# Editing a minibinder against the phosphoesterase domain of DNA ligase D

The target is the 3'-phosphoesterase domain-containing DNA ligase D protein from Micromonospora.

Target sequence: MPLAFVLHHHRKPRPHFDLRLEEDGVLRSWAVPRGLPDNPSDNRLAIAVADHHLDHLTYEDADKSIADIGTWEEHDRTERRMLFTLHGRAGRRRYALIRTGEGWLLHLTKEQPSDKRR

Starting binder: DKEREVKELILNDPDMVLTPDSVRSFIRYVQDHAAWQARAIANGEIPPTHPMVLSKEGIEFRLRVLREVLRRLQ

Predicted starting complex, target first:
């Protein structure tokens, strides 16, 4: 059963993004101040924040908009690392989240999944 | 210890592109976030308990780890 994700763009307290992944009936959430990376060498800070209710998947207001939305799938997970693919508006991208203490490091994987791996 | 564990986690990640420049950029990113949160708290724009605020101890830990990663790459 496909799980949903949403990437929200917020205007306040400063322009930033929140990545939200559906898991266990809630949205696991990270603030990602500079958004998702487009380059494998571009590492991003991610800050785990409180889970959100599933109603937040489609929520928007004057200061919050949907920057991307779709499904996600997990490939591997340990206590300190999660490897996953987002299937968003522009196609699929594989990322890793690495817990580096209080915060996380988010990076685009240097190799991306091929269609032939299906 | 925790710092060594996290350093090795970063250095041994099979999917990450690590170069001295990429690590320097991430150090600057962490420093910029720390400066932003300090100003935002001081100006009353956010409370110190805001979800995007990292503790001073957590920021220092991250910077120590990243500086050690950088030394290993040089």
């Amino acid at each position: 059963m496909p799980l949903a994700f949403v990437l929200h763009h917020h205007r306040k307290p400063r322009p930033h993004f929140d990545l939200r992944l559906e898991e266990d009936g809630v949205l696991r959430s990270w603030a990602v101040p500079r958004g998702l990376p487009d380059n494998p060498s571009d590492n991003r800070l991610a800050i785990a924040v409180a889970d959100h209710h599933l109603d937040h998947l489609t929520y928007e207001d004057a200061d919050k908009s949907i920057a991307d939305i779709g499904t996600w799938e997990e490939h591997d997970r340990t206590e300190r690392r999660m490897l996953f693919t987002l299937h968003g508006r522009a196609g699929r991208r594989r990322y890793a989240l690495i817990r580096t203490g209080e915060g996380w490091l988010l990076h685009l994987t240097k190799e991306q999944p091929s269609d032939k791996r299906r | 210890d925790k710092e060594r564990e996290v350093k090795e986690l970063i250095l041994n990640d099979p999917d990450m592109v690590l170069t001295p420049d990429s690590v320097r950029s991430f150090i600057r990113y962490v420093q910029d976030h720390a400066a932003w949160q300090a100003r935002a708290i001081a100006n009353g724009e956010i409370p110190p308990t805001h979800p995007m605020v990292l503790s001073k101890e957590g920021i220092e830990f991250r910077l120590r780890v990243l500086r050690e990663v950088l030394r290993r790459l040089q």

All structures and binding effects here are computed, and none has been measured.

## 1. Positions 13, 17 and 32

What does changing the binder's aspartate 13 to tyrosine, valine 17 to leucine and aspartate 32 to glutamate do to the complex? It weakens predicted binding greatly, so the starting design remains the baseline.

Asp13, in the loop after helix 1, forms a salt bridge with the target's Arg81. Tyrosine can only lean against that arginine, and the binder's Asp15 loses its bridge there too. Leu17 slips off the target's Lys110, while Glu32 switches from the target's Arg34 to Arg14. Leaving Arg81 unpaired is a plausible cost, though no edit is isolated.

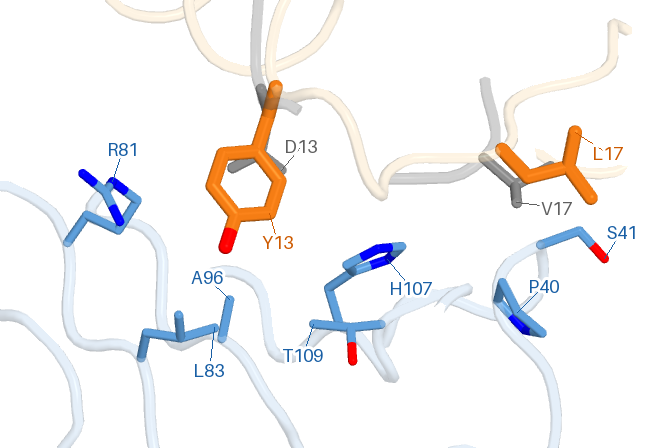
Valine 17 to leucine and aspartate 13 to tyrosine near the target's Pro40, Ser41 and Arg81, with old side chains gray, new ones orange and target residues blue. Only one of the repeated predictions is pictured each time, with dashes for its possible hydrogen bonds; the description keeps to bonds found in a majority of the models.

## 2. Positions 2, 14 and 16

Is a mutant with lysine 2 to glutamate, proline 14 to serine and methionine 16 to alanine worse at binding? No, it is predicted to be comparable, and the baseline stays.

Glu2 turns a like-charge encounter with the target's Arg80 into a salt bridge. Ser14 keeps the backbone hydrogen bond to the target's Lys110, and Ala16 retains the target's His107 but cannot reach Leu105. Gains and losses may cancel.

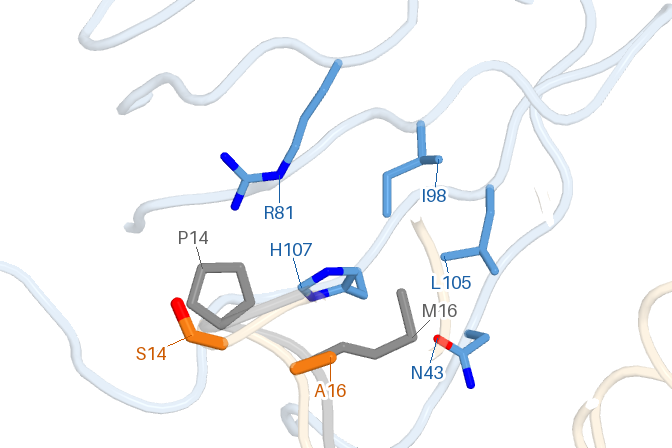
Methionine 16 to alanine and proline 14 to serine, with the target's Leu105 and His107.

## 3. Positions 13 and 54

With aspartate 13 to arginine and leucine 54 to phenylalanine, does the design bind less well? Yes, far less well in the prediction, and both edits are dropped.

No reliable binding arrangement emerges, so the new contacts are unknown. Arg13 could repel the target's Arg81, or Phe54 could crowd the space leucine occupies beside the target's Leu45, Ile47 and Glu102.

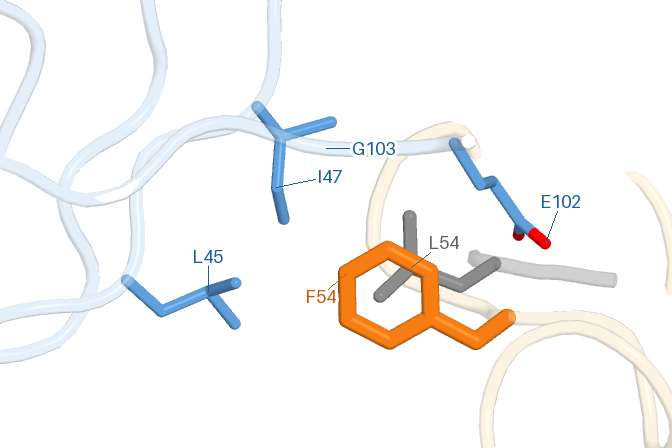
Leucine 54 to phenylalanine beside the target's Leu45, Ile47 and Glu102.

## 4. Positions 15 and 52

Do aspartate 15 to glutamine and methionine 52 to serine cost affinity? Yes, the predicted loss is large, and neither is kept.

Gln15 adds hydrogen bonds around the target's Lys110 and Glu111 but surrenders the Arg81 salt bridge. In the loop before helix 3, Met52 nestles against the target's Pro13, His16 and Pro33, whereas little serine merely grazes Ala31 and Ile47. Either loss could outweigh the new bonds.

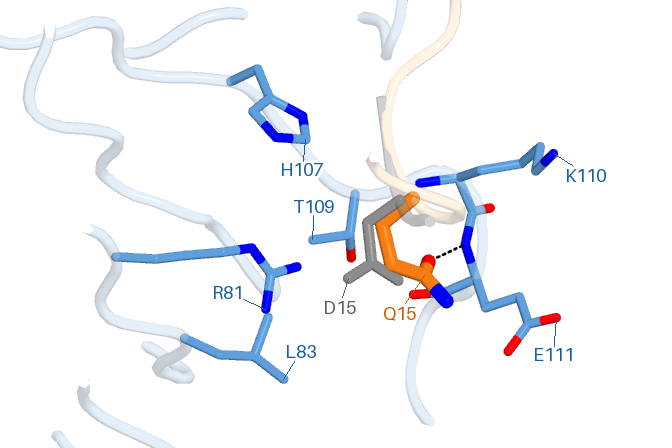
Aspartate 15 to glutamine, with the target's Arg81, Lys110 and Glu111.

## 5. Positions 2 and 62

Which way does binding move with lysine 2 to asparagine and arginine 62 to methionine? Predicted binding improves, and this mutant becomes the baseline.

Asn2 removes a positive charge near the target's Arg80. On helix 3, Met62 gives up arginine's hydrogen bonds to the target's Thr100 and Gly103 and lies against Leu45 and Gly103. Less repulsion and more nonpolar contact may both help.

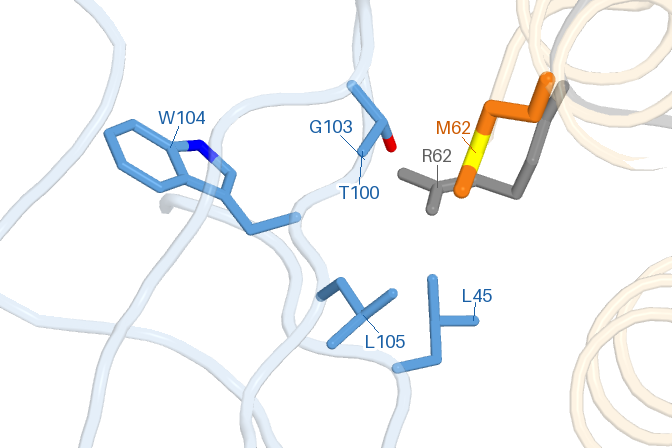
Arginine 62 to methionine among the target's Leu45, Thr100 and Gly103.

## 6. Positions 14 and 16

Would proline 14 to glycine with methionine 16 to glutamine be preferred for engaging the target? No, the baseline is predicted to bind far better and stays.

Gly14 loses the backbone bond to the target's Lys110. Gln16 bonds to that lysine instead, leaving the target's Leu105 and His107, and helix 1 shifts its contacts. Swapping rigid proline for flexible glycine may let this combination rearrange the loop.

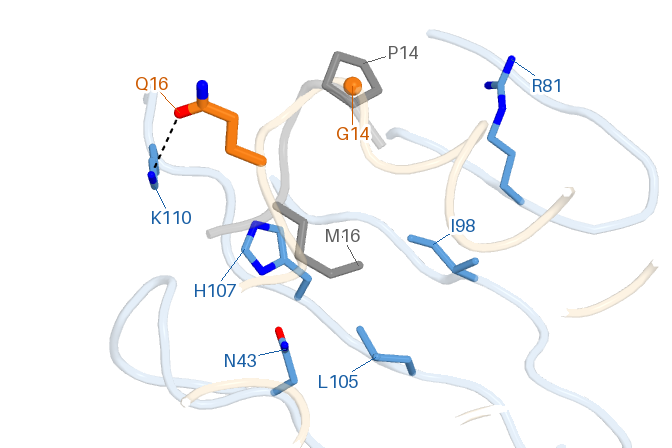
Methionine 16 to glutamine and proline 14 to glycine, with the target's Leu105, His107 and Lys110.

## 7. Positions 16 and 61

What do methionine 16 to leucine and phenylalanine 61 to methionine do to the strength of the complex? Nothing notable is predicted, so the baseline holds.

Leu16 touches the target's His107 but not Leu105. On helix 3, Phe61 covers the target's Thr100 and Gly101, while methionine only skims Thr100. The lost contacts appear dispensable.

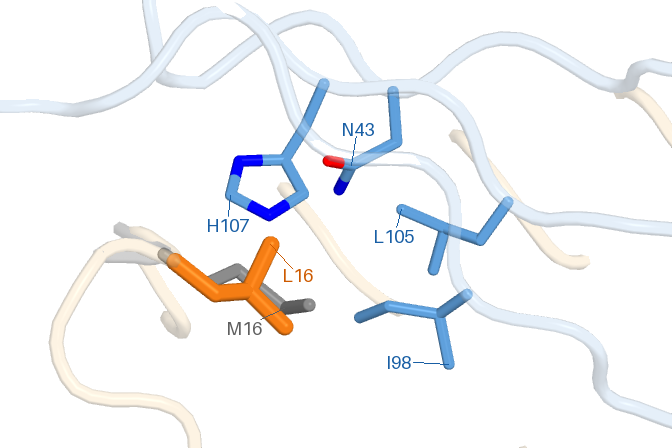
Methionine 16 to leucine near the target's Leu105 and His107.

## 8. Positions 6 and 62

Is valine 6 to isoleucine with methionine 62 to phenylalanine worse at binding? No, the predictions are similar, and the baseline is unchanged.

On helix 1, Ile6 meets the target's Arg80 and Thr100 just as valine does. Phe62 extends methionine's contacts to the target's Thr100 and Trp104, but the binder's Phe61 leaves Gly101. The extra bulk seems to fit without a net reward.

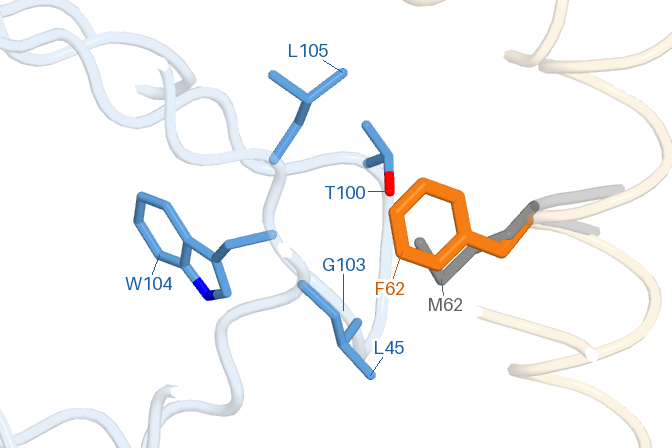
Methionine 62 to phenylalanine, with the target's Leu45, Thr100 and Trp104.

## 9. Positions 2, 14 and 22

Does a mutant with asparagine 2 to glutamate, proline 14 to glycine and serine 22 to asparagine bind less well? No, it is expected to bind about as well, and is set aside.

Glu2 pairs with the target's Arg80, and Asn22 on helix 2 adds a backbone hydrogen bond to its contact with the target's Ser41. Gly14 keeps its bond to the target's Lys110 this time, so glycine alone need not disrupt the loop.

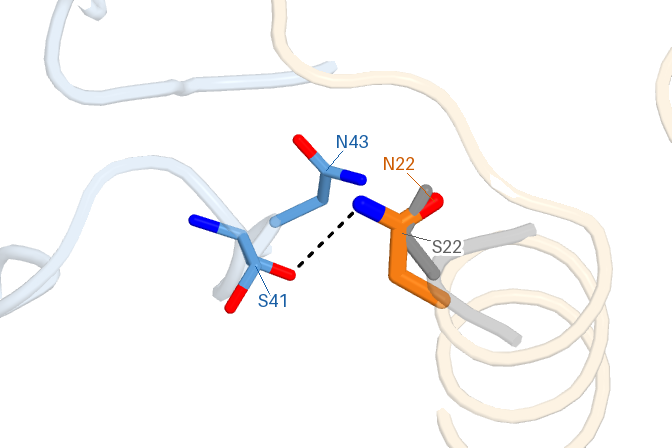
Serine 22 to asparagine beside the target's Ser41 and Asn43.

## 10. Positions 15 and 61

Is affinity lost with aspartate 15 to glutamate and phenylalanine 61 to glutamine? No, predicted affinity is preserved, and the baseline stands.

The longer Glu15 trades the target's Arg81 for Arg94 and keeps the backbone bond to Lys110. Compared with mutant 4, this hints that an acid is useful here with either partner. Gln61 only brushes the target's Thr100 and Gly101, again suggesting the ring is optional.

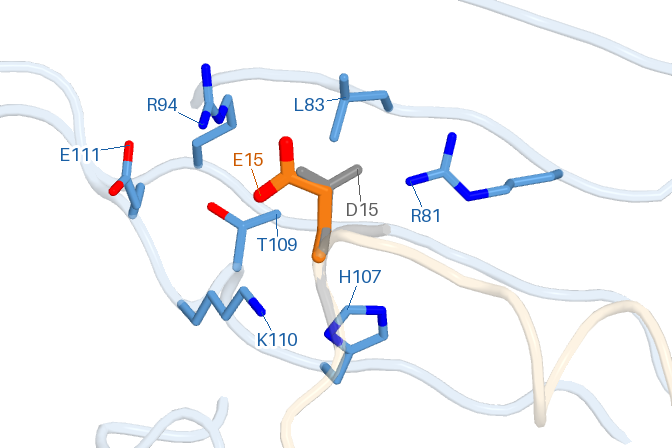
Aspartate 15 to glutamate, with the target's Arg81, Arg94 and Lys110.

## 11. Positions 5 and 61

In which direction do glutamate 5 to valine and phenylalanine 61 to methionine push binding? In neither, by prediction, so they are not carried forward.

Val5, on helix 1, cannot keep the salt bridge to the target's Arg80, and Met61 again loses most of the ring's contact. Pairing with Arg80 seems to matter little.

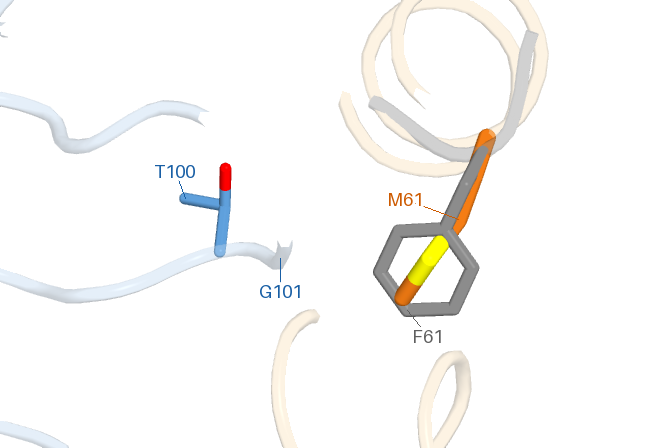
Phenylalanine 61 to methionine beside the target's Thr100 and Gly101.

## 12. Positions 16, 22 and 29

Would methionine 16 to serine, serine 22 to asparagine and tyrosine 29 to glutamate be preferred over the baseline? Yes, this mutant is predicted to bind better and becomes the new baseline.

On helix 2, Glu29 keeps tyrosine's contacts with the target's Arg34, Arg44 and Leu45, but its hydrogen bond goes to the backbone of Leu45 rather than Arg34. Asn22 bonds to the target's Ser41 and Asn43. Small Ser16 stays against the target's His107, which gains a bond from the binder's Asp13. This polar network may explain the gain, although Asn22 brought no net benefit in mutant 9.

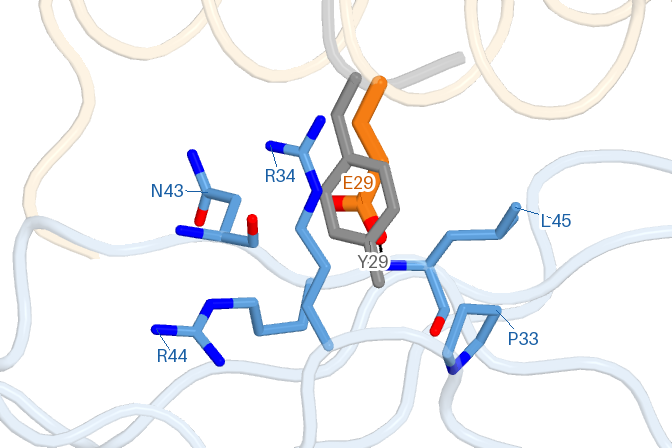
Tyrosine 29 to glutamate, with the target's Arg34, Arg44 and Leu45.

## 13. Positions 9 and 26

What do leucine 9 to phenylalanine and phenylalanine 26 to glutamate do to the complex? They weaken predicted binding and are discarded.

Phe9, on helix 1, adds the target's Arg81 to its contacts with Arg80 and Ile98. On helix 2, Phe26 rests against the target's Asn43, Arg44, Leu45 and Leu105. Glutamate gains backbone hydrogen bonds but loses the packing against Leu45, and a charge may suit this partly greasy patch poorly.

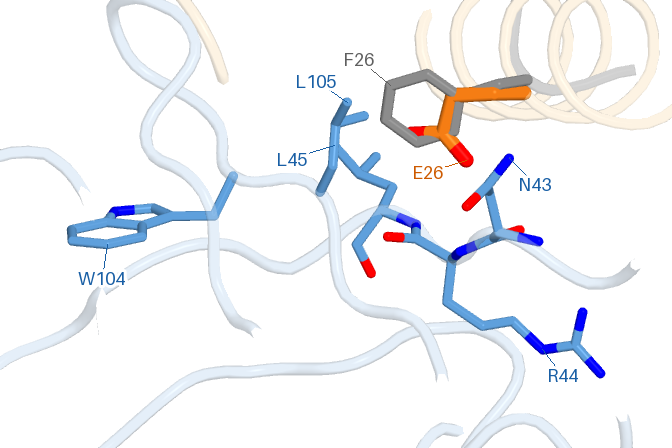
Phenylalanine 26 to glutamate near the target's Arg44, Leu45 and Leu105.

## 14. Positions 52, 55 and 62

Is a mutant with methionine 52 to threonine, serine 55 to lysine and methionine 62 to tyrosine worse at binding? Yes, it is predicted to be worse, and the baseline stays.

Thr52 withdraws from the target's Pro13 and His16, as serine did. Lys55 keeps the backbone bond to the target's Glu102 but loses serine's side-chain bond. Tyr62 gains hydrogen bonds to the target's Thr100 and Trp104, which apparently cannot compensate.

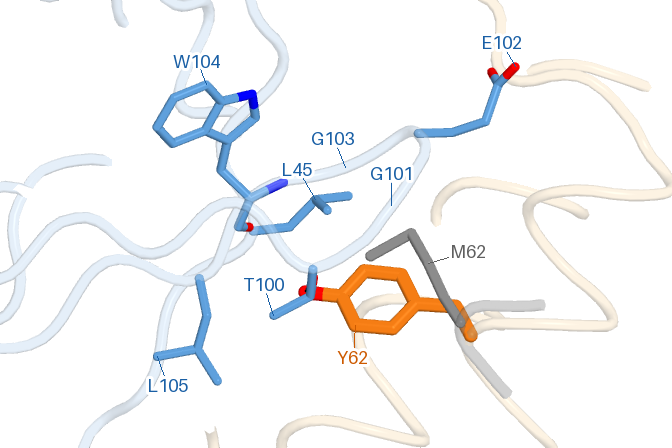
Methionine 62 to tyrosine, with the target's Thr100, Gly103 and Trp104.

## 15. Positions 16 and 29

With serine 16 to glutamine and glutamate 29 to glutamine, does the design bind less well? No, about as well in the model, and the baseline remains.

Gln29 preserves the bond to the target's Leu45 backbone and adds one to Asn43, so the charge looks unnecessary. Gln16 bonds to the target's Asn43 and, unlike in mutant 6, stays against His107.

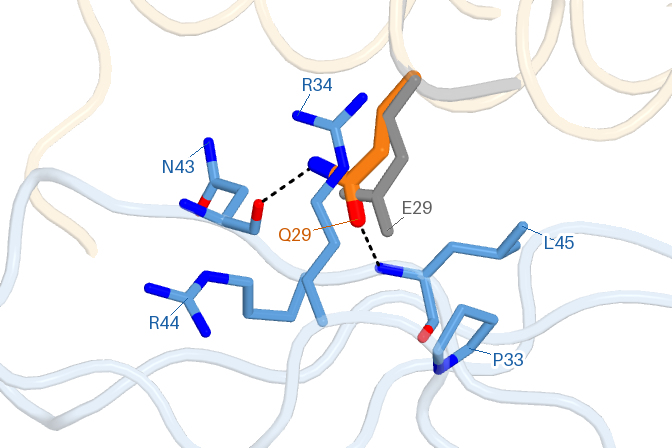
Glutamate 29 to glutamine, with the target's Asn43 and Leu45.

## 16. Positions 16 and 26

Do serine 16 to aspartate and phenylalanine 26 to tyrosine cost affinity? Yes, predicted affinity falls, and both are dropped.

Asp16 still touches the target's His107, while Tyr26 keeps the ring's contacts and adds hydrogen bonds to the target's Thr100 and Trp104. Some contacts elsewhere fade, but none clearly explains the result. Burying a hydroxyl, or adding an acid beside the binder's Asp13 and Asp15, may be costly.

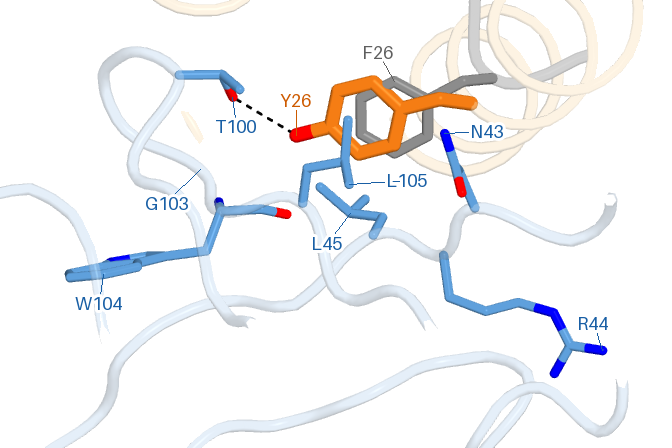
Phenylalanine 26 to tyrosine, with the target's Leu45, Thr100 and Trp104.

## 17. Positions 54 and 55

Which way does binding move with leucine 54 to isoleucine and serine 55 to threonine? No real change is predicted, so the baseline is kept.

Ile54 holds leucine's contacts with the target's Ile47 and Glu102 and also reaches Leu45. Thr55 retains a hydroxyl and serine's bonds to the target's Glu102. Both edits conserve the local chemistry.

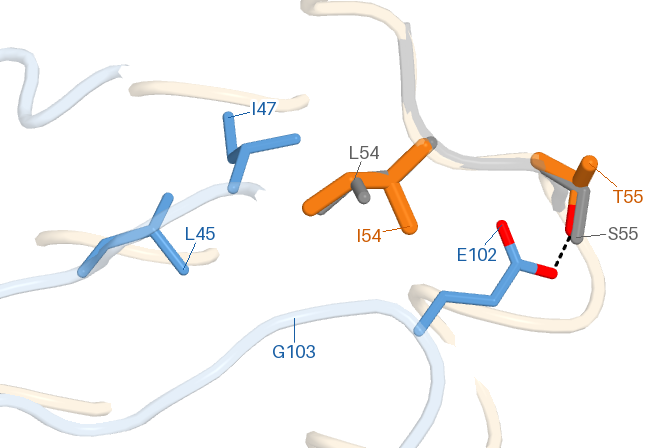
Leucine 54 to isoleucine and serine 55 to threonine, with the target's Leu45, Ile47 and Glu102.

## What this target wants

The best design is mutant 12, with a confidently modelled interface and far better predicted binding than the start. It carries Asn2, Ser16, Asn22, Glu29 and Met62.

Final binder: DNEREVKELILNDPDSVLTPDNVRSFIREVQDHAAWQARAIANGEIPPTHPMVLSKEGIEFMLRVLREVLRRLQ

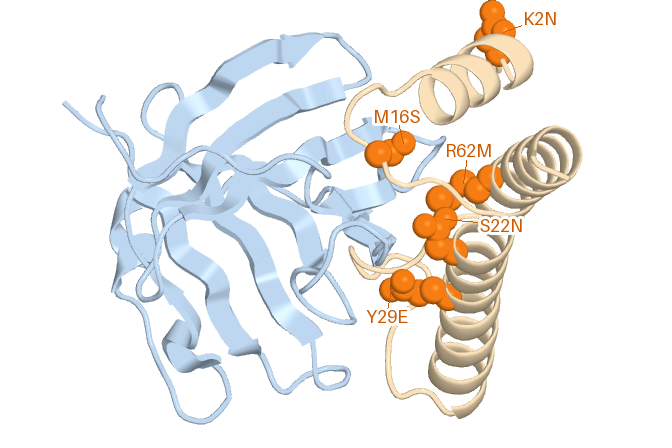
The final complex, with the target pale blue, the binder pale orange and the changed side chains as orange spheres.

Because the edits came in groups, the lessons for single positions are inferences. The predictions favor acids at binder positions 13 and 15, facing the target's Arg81, with the loop's backbone bonded to Lys110. They favor phenylalanine at 26 against the target's Leu45 and Leu105, methionine at 52 against Pro13 and His16, and a nonpolar residue at 62 over Gly103.

Asparagine at 22 and glutamate or glutamine at 29 suit the target's stretch from Ser41 to Leu45. Near its Ile47 and Glu102, leucine or isoleucine fits at 54 and a small hydroxyl at 55. Binder positions 5 and 61 are forgiving, and 16 accepts several uncharged side chains.

The predictions argue against removing the loop's acids, shrinking Met52, making position 26 more polar and, more tentatively, placing positive charge near the target's Arg80 or Arg81. Extra hydrogen bonds alone are no guarantee of better predicted binding.